Substitutions in a minibinder against TASI_0234

The target was the UPF0102 protein TASI_0234 from Taylorella.

Target sequence: MTYTQTLPKLQLNSPAQRTGYQYETKARNFLESHGLEFLEQNLRCKVGEIDLLMTDGFELVFVEVRYRKQANFGNGLESISFRKLKRFRMTATYLLPSIKASYPHVKNYQMRFDVVYIDGVAGAESMDWIKNILQ

Starting minibinder: PLSPLARRIIEFIEYLQRRLAARQAAVARGESVEEEEGAAADDAGLTDEEIVEDLQDNLILFKRMLIKFLEQQ

The two are predicted to dock like this:
């Protein structure tokens, strides 16, 4: 029996899923340029999904990436809600044992929940990073 | 000068405050509430108490988001 297991990943089966993956990769590159280290992208379990898993010092960072094109009218913030962020935390908690099995060095890291908000069209996106949204 | 995101967060907080005030006033009078554009789908199947609680939770969240975002500027 192994103590390390393959982390579950979302399969990219549609244009919308591939587009979301591309924006998650842009967010990853942005966060890496700010000193975060990458662990995983596109984790999935029966409870939900984690877009990016990173570390920042001794913090294990779960990142939600939100993308809105300019053609989506209104405020654009309605895609973020307390209820959705609670589900995000539940998903992270569900995955935590598997993450610690795959990355034993984060065993005692504190969990942190960040949002990266991407707005605009390709080549002109604004990217806003809000750290520690659930504290 | 405020960034575009900070201005949008403030506007969204004001929108949520209007929704909360309208819902609470109607509940106090025993009346139904007319839905603002964009809200109805997320409210389907919820009681008035559940909607008020959700609005209150989101207000706390977005106020916290604003503070954290401004601190990062």
């Amino acid at each position: 029996m192994t103590y390390t297991q393959t982390l579950p990943k979302l399969q990219l089966n549609s244009p919308a899923q591939r587009t979301g993956y591309q924006y998650e990769t842009k967010a990853r590159n942005f966060l890496e340029s700010h000193g975060l280290e990458f662990l995983e992208q596109n984790l999935r379990c029966k409870v939900g999904e984690i877009d990016l898993l990173m570390t920042d010092g001794f913090e294990l960072v779960f990142v939600e990436v939100r993308y809105r094109k300019q053609a989506n009218f209104g405020n654009g913030l309605e895609s973020i809600s307390f209820r959705k962020l609670k589900r995000f935390r539940m998903t992270a908690t569900y995955l935590l044992p598997s993450i610690k099995a795959s990355y034993p060095h984060v065993k005692n890291y504190q969990m942190r929940f960040d949002v990266v908000y991407i707005d605009g069209v390709a080549g002109a996106e604004s990217m806003d990073w809000i750290k520690n949204i659930l504290q | 000068p405020l960034s575009p995101l900070a201005r949008r967060i403030i506007e969204f907080i004001e929108y949520l405050q209007r929704r909360l005030a309208a819902r609470q006033a109607a509940v106090a009078r025993g009346e139904s509430v007319e839905e603002e554009e964009g809200a109805a789908a997320d409210d389907a199947g919820l009681t008035d108490e559940e909607i008020v609680e959700d609005l209150q939770d989101n207000l706390i969240l977005f106020k916290r988001m604003l503070i954290k975002f401004l601190e990062q500027q």

All structures, and all judgments of whether a substitution raised, lowered or preserved binding, were computed rather than measured.

In trial 1, with L5W+K68W, the predicted affinity of the binder fell sharply. In the starting design, L5 on helix 1 lay against the target's strand residues Y117 and D128, while K68 on helix 3 touched target N132 and hydrogen bonded to its backbone. The variant could not be placed reliably on the target. Either tryptophan may have been too bulky, and the starting design remained the incumbent, the best design so far.

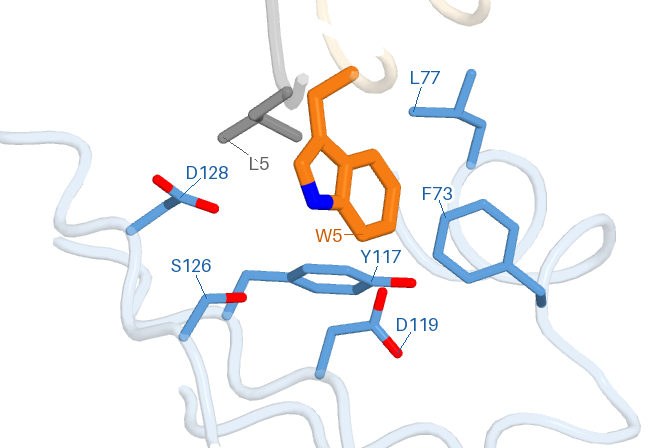
L5W near target Y117, D119 and D128, with the old side chain in gray, the new one in orange and target residues in blue. Each close-up shows one of several predicted models, with close polar atoms joined by dashes; only those that persist from model to model count as bonds in the text.

In trial 2, the binder given F69A was predicted to bind better and became the incumbent. F69 on helix 3 had rested against target D128, whereas alanine made no lasting contact. The hydrogen bond to the backbone of target K131 also passed from binder Q72 to K68. Removing a large nonpolar ring from beside a carboxylate may have let this end of the helix settle more comfortably.

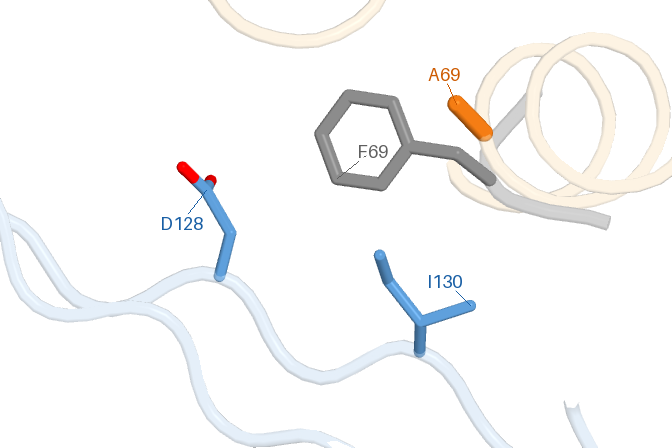
F69A beside target D128 and I130.

The R8V variant of trial 3 showed far poorer predicted binding. R8 on helix 1 had formed a salt bridge with target D119 and a backbone hydrogen bond to target N75, despite lying near the target's positive R68. With valine, no dependable binding arrangement emerged. The loss of arginine's reach and charge pairing probably outweighed any relief from repulsion.

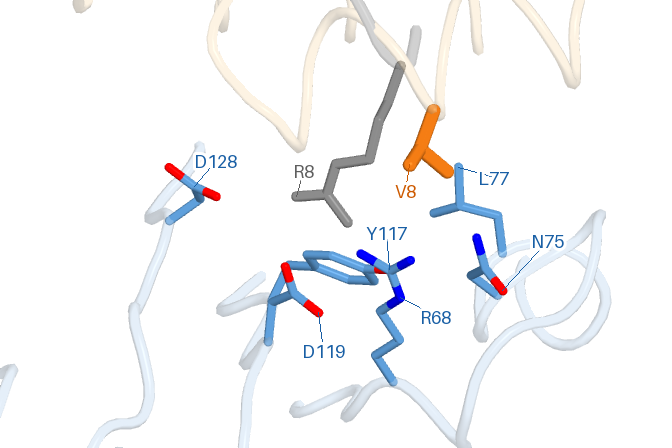
R8V with target R68, N75 and D119.

In trial 4, M65V made modelled binding about the same, and the incumbent stayed. M65 on helix 3 had nestled among target I80, I130 and I133. Valine no longer reached I80 but kept the others, suggesting that a shorter hydrophobic side chain could serve this patch.

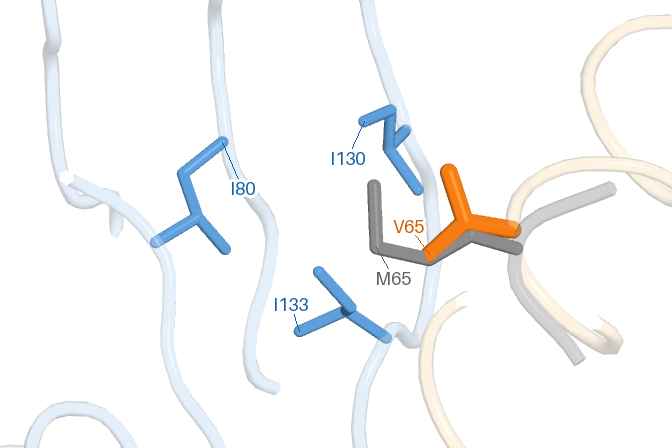
M65V among target I80, I130 and I133.

For trial 5, the prediction was that N58S weakened binding. N58 on helix 3 had lain against target S81 and hydrogen bonded to the backbone of target F82, and serine kept only the bond. Binder L61 also lost touch with target S81 and F82, as did binder I9 with target L77. New contacts from binder L46 and D54 to target R83 apparently did not repay the lost packing.

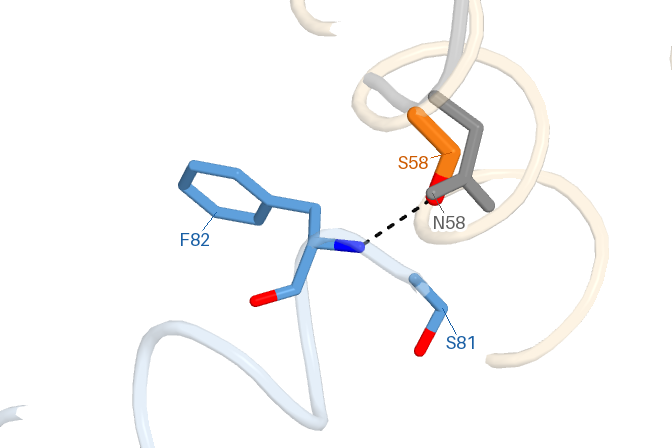
N58S beside target S81 and F82.

With L61F in trial 6, computed affinity fell steeply. L61 on helix 3 had fitted among target S81, F82, L85 and I133. Phenylalanine kept all but S81, and binder K68 lost its hydrogen bond to the backbone of target K131. These modest changes did not fully explain so large a drop, although a broad, rigid ring may have fitted poorly where leucine had sat.

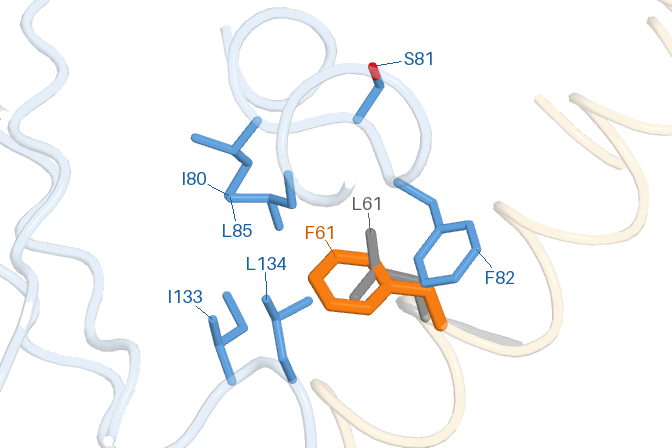
L61F among target S81, F82, L85 and I133.

Given G38I in trial 7, the binder was expected to bind much as before, and the substitution was not kept. Neither glycine nor isoleucine at this helix 2 position made lasting contact with the target, which probably explained why the added bulk mattered so little.

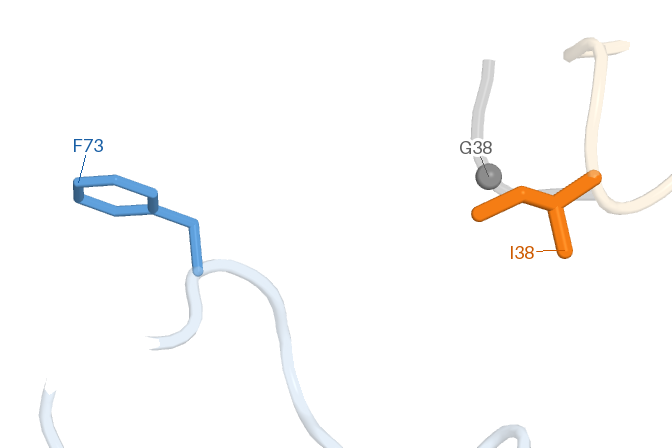
G38I shown with target F73.

In trial 8, the R64P variant showed much poorer modelled binding. R64 on helix 3 had leaned against target Q135, and the variant had no trustworthy placement. Proline lacks the amide hydrogen needed for helical hydrogen bonding, so it may have distorted the helix that carried most of the interface.

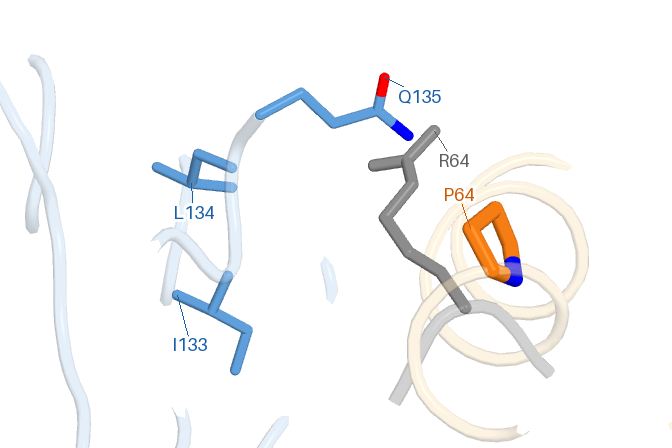
R64P near target I133, L134 and Q135.

In trial 9, D57N+N58S made predicted binding weaker. On helix 3, N57 lay against target F82 just as D57 had, while S58 kept the bond to that residue's backbone and lost target S81. Contacts elsewhere changed just as they had with N58S alone, which pointed to the serine as the likely cause. Removing the charge at position 57 brought no evident rescue.

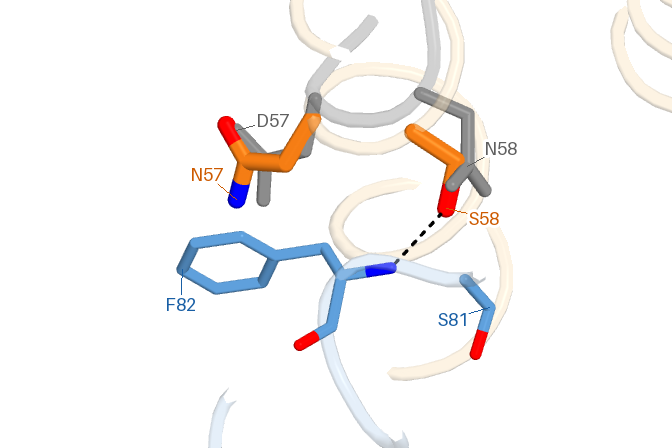
D57N+N58S beside target S81 and F82.

The calculation for trial 10 indicated that F12R strengthened binding, and this variant became the incumbent. F12 on helix 1 had touched target L77 and E78. Arginine kept only E78, while binder R8 gained packing against target L77 and binder D54 against target R83. A long, positive side chain plausibly suited the acidic E78, although no salt bridge between them was seen.

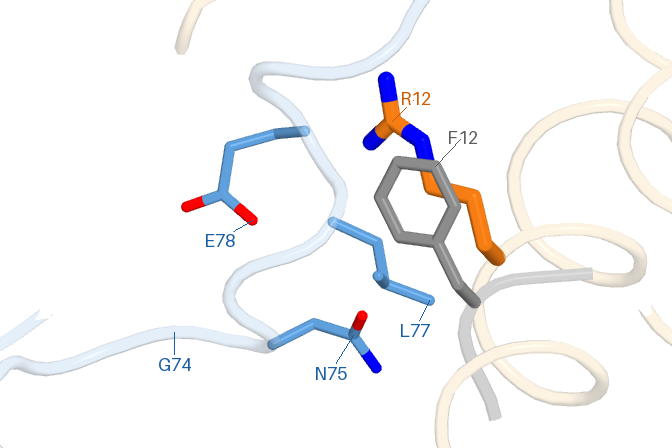
F12R with target N75, L77 and E78.

With R12H in trial 11, predicted affinity dropped far below that of the new incumbent. Arginine had rested against target E78, but the histidine variant could not be positioned with confidence. Histidine is shorter and mostly uncharged at neutral pH, and it is less hydrophobic than phenylalanine, so it may have offered the advantages of neither earlier residue.

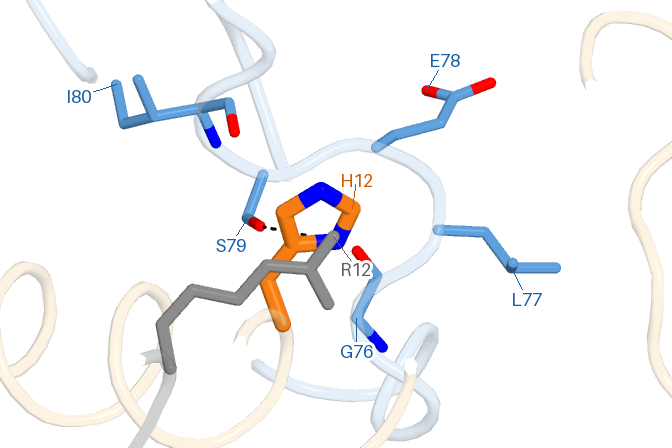
R12H near target L77, E78 and S79.

In trial 12, the binder given L5N+R12Y was expected to bind worse. L5 had by then been touching target D128 and I130, and asparagine kept only D128. Tyrosine retained target E78 and added N75 and L77, but the hydrogen bonds from binder E11 to target N75 and from binder D42 to target R83 disappeared. Lost hydrophobic packing at position 5, lost charge at position 12, or both could have been responsible.

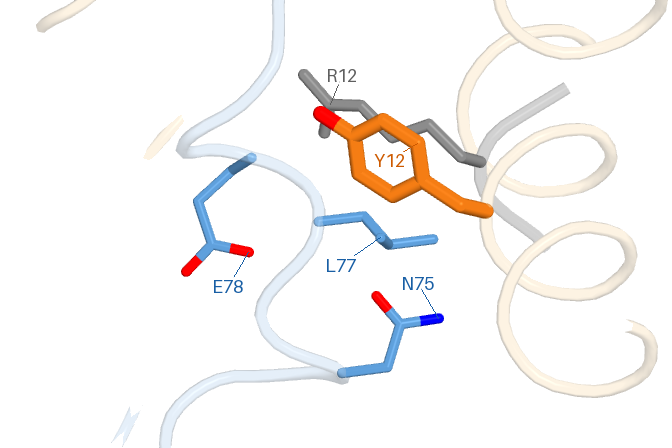
R12Y with target N75, L77 and E78.

The Q72N variant of trial 13 showed essentially unchanged computed binding and was not carried forward. Q72, at the end of helix 3, had hydrogen bonded to the backbone of target W129, which the shorter asparagine only grazed. That bond therefore seemed to contribute little, as is common near a flexible chain end.

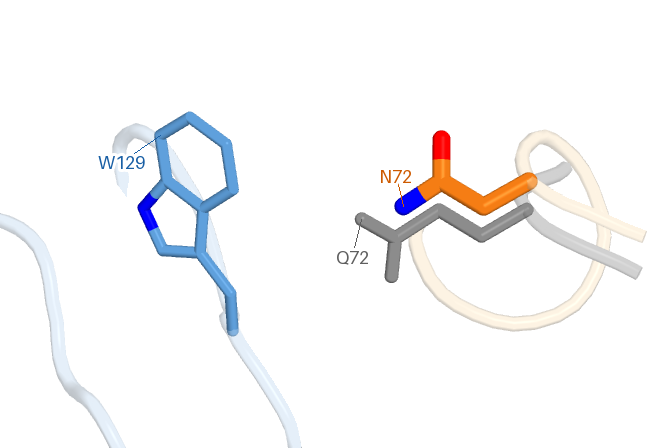
Q72N beside target W129.

In trial 14, E11L+D54W made predicted binding much weaker. Leucine on helix 1 gave up the hydrogen bond from E11 to target N75, while tryptophan on helix 3 abandoned the salt bridge from D54 to target R83 and lay against target L77 instead. The binder shifted, so that its R8 lost target N75 and L77 and its R12 approached the positive target R68. New packing of binder D57 and I60 against target S81 and F82 evidently did not compensate. The lost polar pairs may have held the binder in register, but their roles could not be separated.

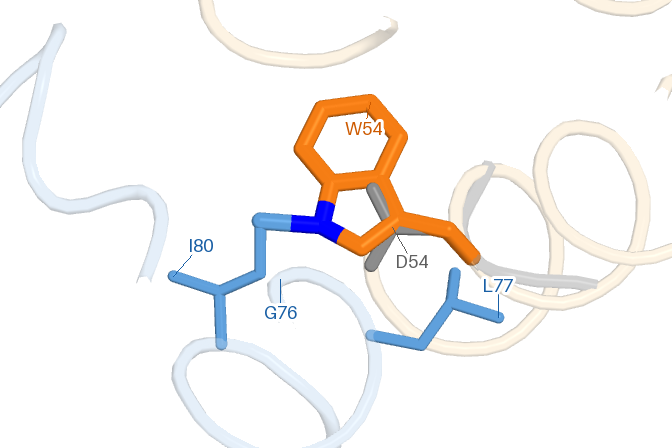
D54W with target G76, L77 and I80, the old binder superimposed on the new pose.

For trial 15, the prediction was that N58H greatly weakened binding. Asparagine had fitted against target S81 and the backbone of F82, whereas histidine yielded no reliable complex. Since the smaller serine had also fared worse, this site appeared to select for size and shape as well as the ability to hydrogen bond.

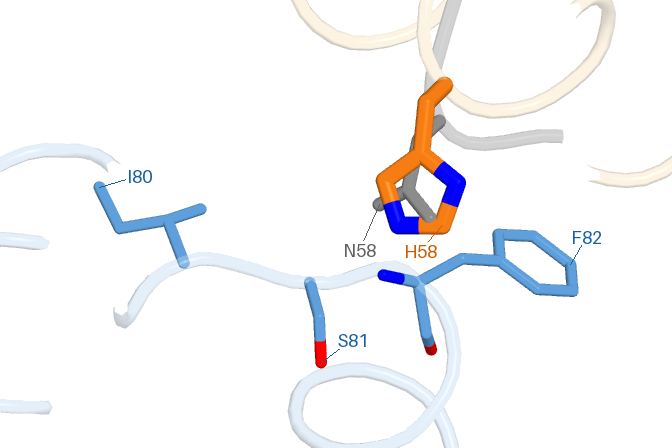
N58H near target I80, S81 and F82.

With D42S+M65Q in trial 16, modelled affinity fell. Serine on helix 2 preserved the backbone hydrogen bond that D42 had made with target R83. Glutamine kept target I130 and I133 and added a bond to the I133 backbone, but lost I80. Binder R12 gained target L77, and binder L61 lost target S81. Because valine at position 65 had given up I80 harmlessly, a polar amide among isoleucines was a likelier liability, although D42S could also have contributed.

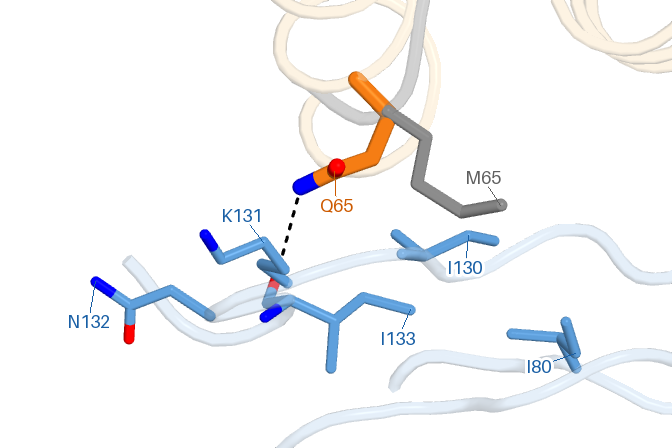
M65Q among target I80, I130 and I133.

Given R64V in trial 17, the binder was predicted to bind far worse. R64 had lain against target Q135 and, in this incumbent, also hydrogen bonded to its backbone. As with proline, no dependable placement was found, so proline's peculiar backbone could not be the whole explanation at this position. Both replacements removed a long, positive side chain, and both favor helices less than arginine does.

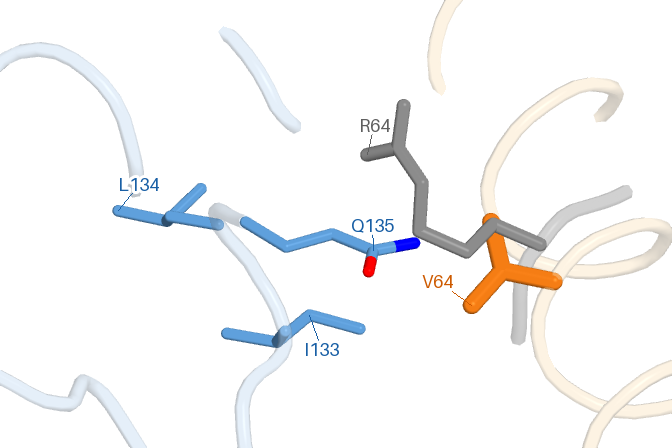
R64V near target I133, L134 and Q135.

In trial 18, the L5F+D57Q variant showed better predicted binding and became the incumbent. Phenylalanine kept leucine's contacts with target D128 and I130 and also reached the aromatic Y117. Glutamine lay against target F82 as aspartate had, and binder R64 gained a hydrogen bond to the backbone of target I133. Fuller coverage of the strands and a neutral side chain beside F82 were both plausible benefits, but neither substitution was tested alone.

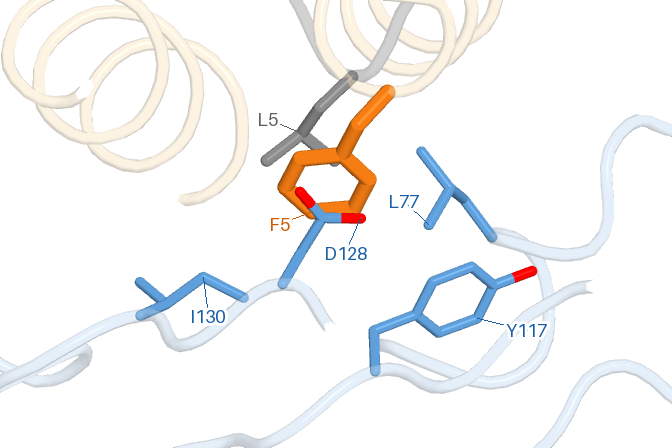
L5F with target L77, Y117, D128 and I130.

The best design overall carried L5F+F12R+D57Q+F69A. Its predicted binding was far better than that of the starting design, and its interface was modelled with confidence.

Final sequence: PLSPFARRIIERIEYLQRRLAARQAAVARGESVEEEEGAAADDAGLTDEEIVEDLQQNLILFKRMLIKALEQQ

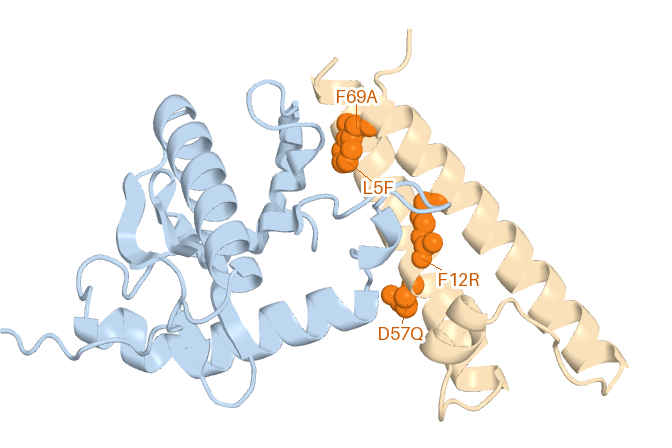
The whole final complex, with the target in pale blue, the binder in pale orange and the side chains changed by L5F+F12R+D57Q+F69A as orange spheres.

Taken together, the predictions favored an interface carried by binder helices 1 and 3. On helix 1, they favored arginine at position 8 to pair with target D119, and arginine at position 12 beside target E78. Phenylalanine at position 5, over the target's strands, did well in company with glutamine at position 57. Binder I9 and F62, never varied, supplied hydrophobic contact with target L77.

On helix 3, the predictions favored asparagine at position 58 against target S81 and F82, leucine at 61, a nonpolar methionine or valine at 65 among the target's isoleucines, arginine at 64 by the target's C terminus, and a small alanine at 69. They also supported keeping binder E11 and D54, tested only together, as partners for target N75 and R83. Binder positions 38 and 72 tolerated the substitutions tried. The changes to avoid were rings at 58 or 61, serine at 58, histidine at 12, and short nonpolar replacements for R8 or R64. With less certainty, because they came in pairs, the predictions also disfavored tryptophan at 5, 54 or 68 and polar amides at the hydrophobic positions 5 and 65.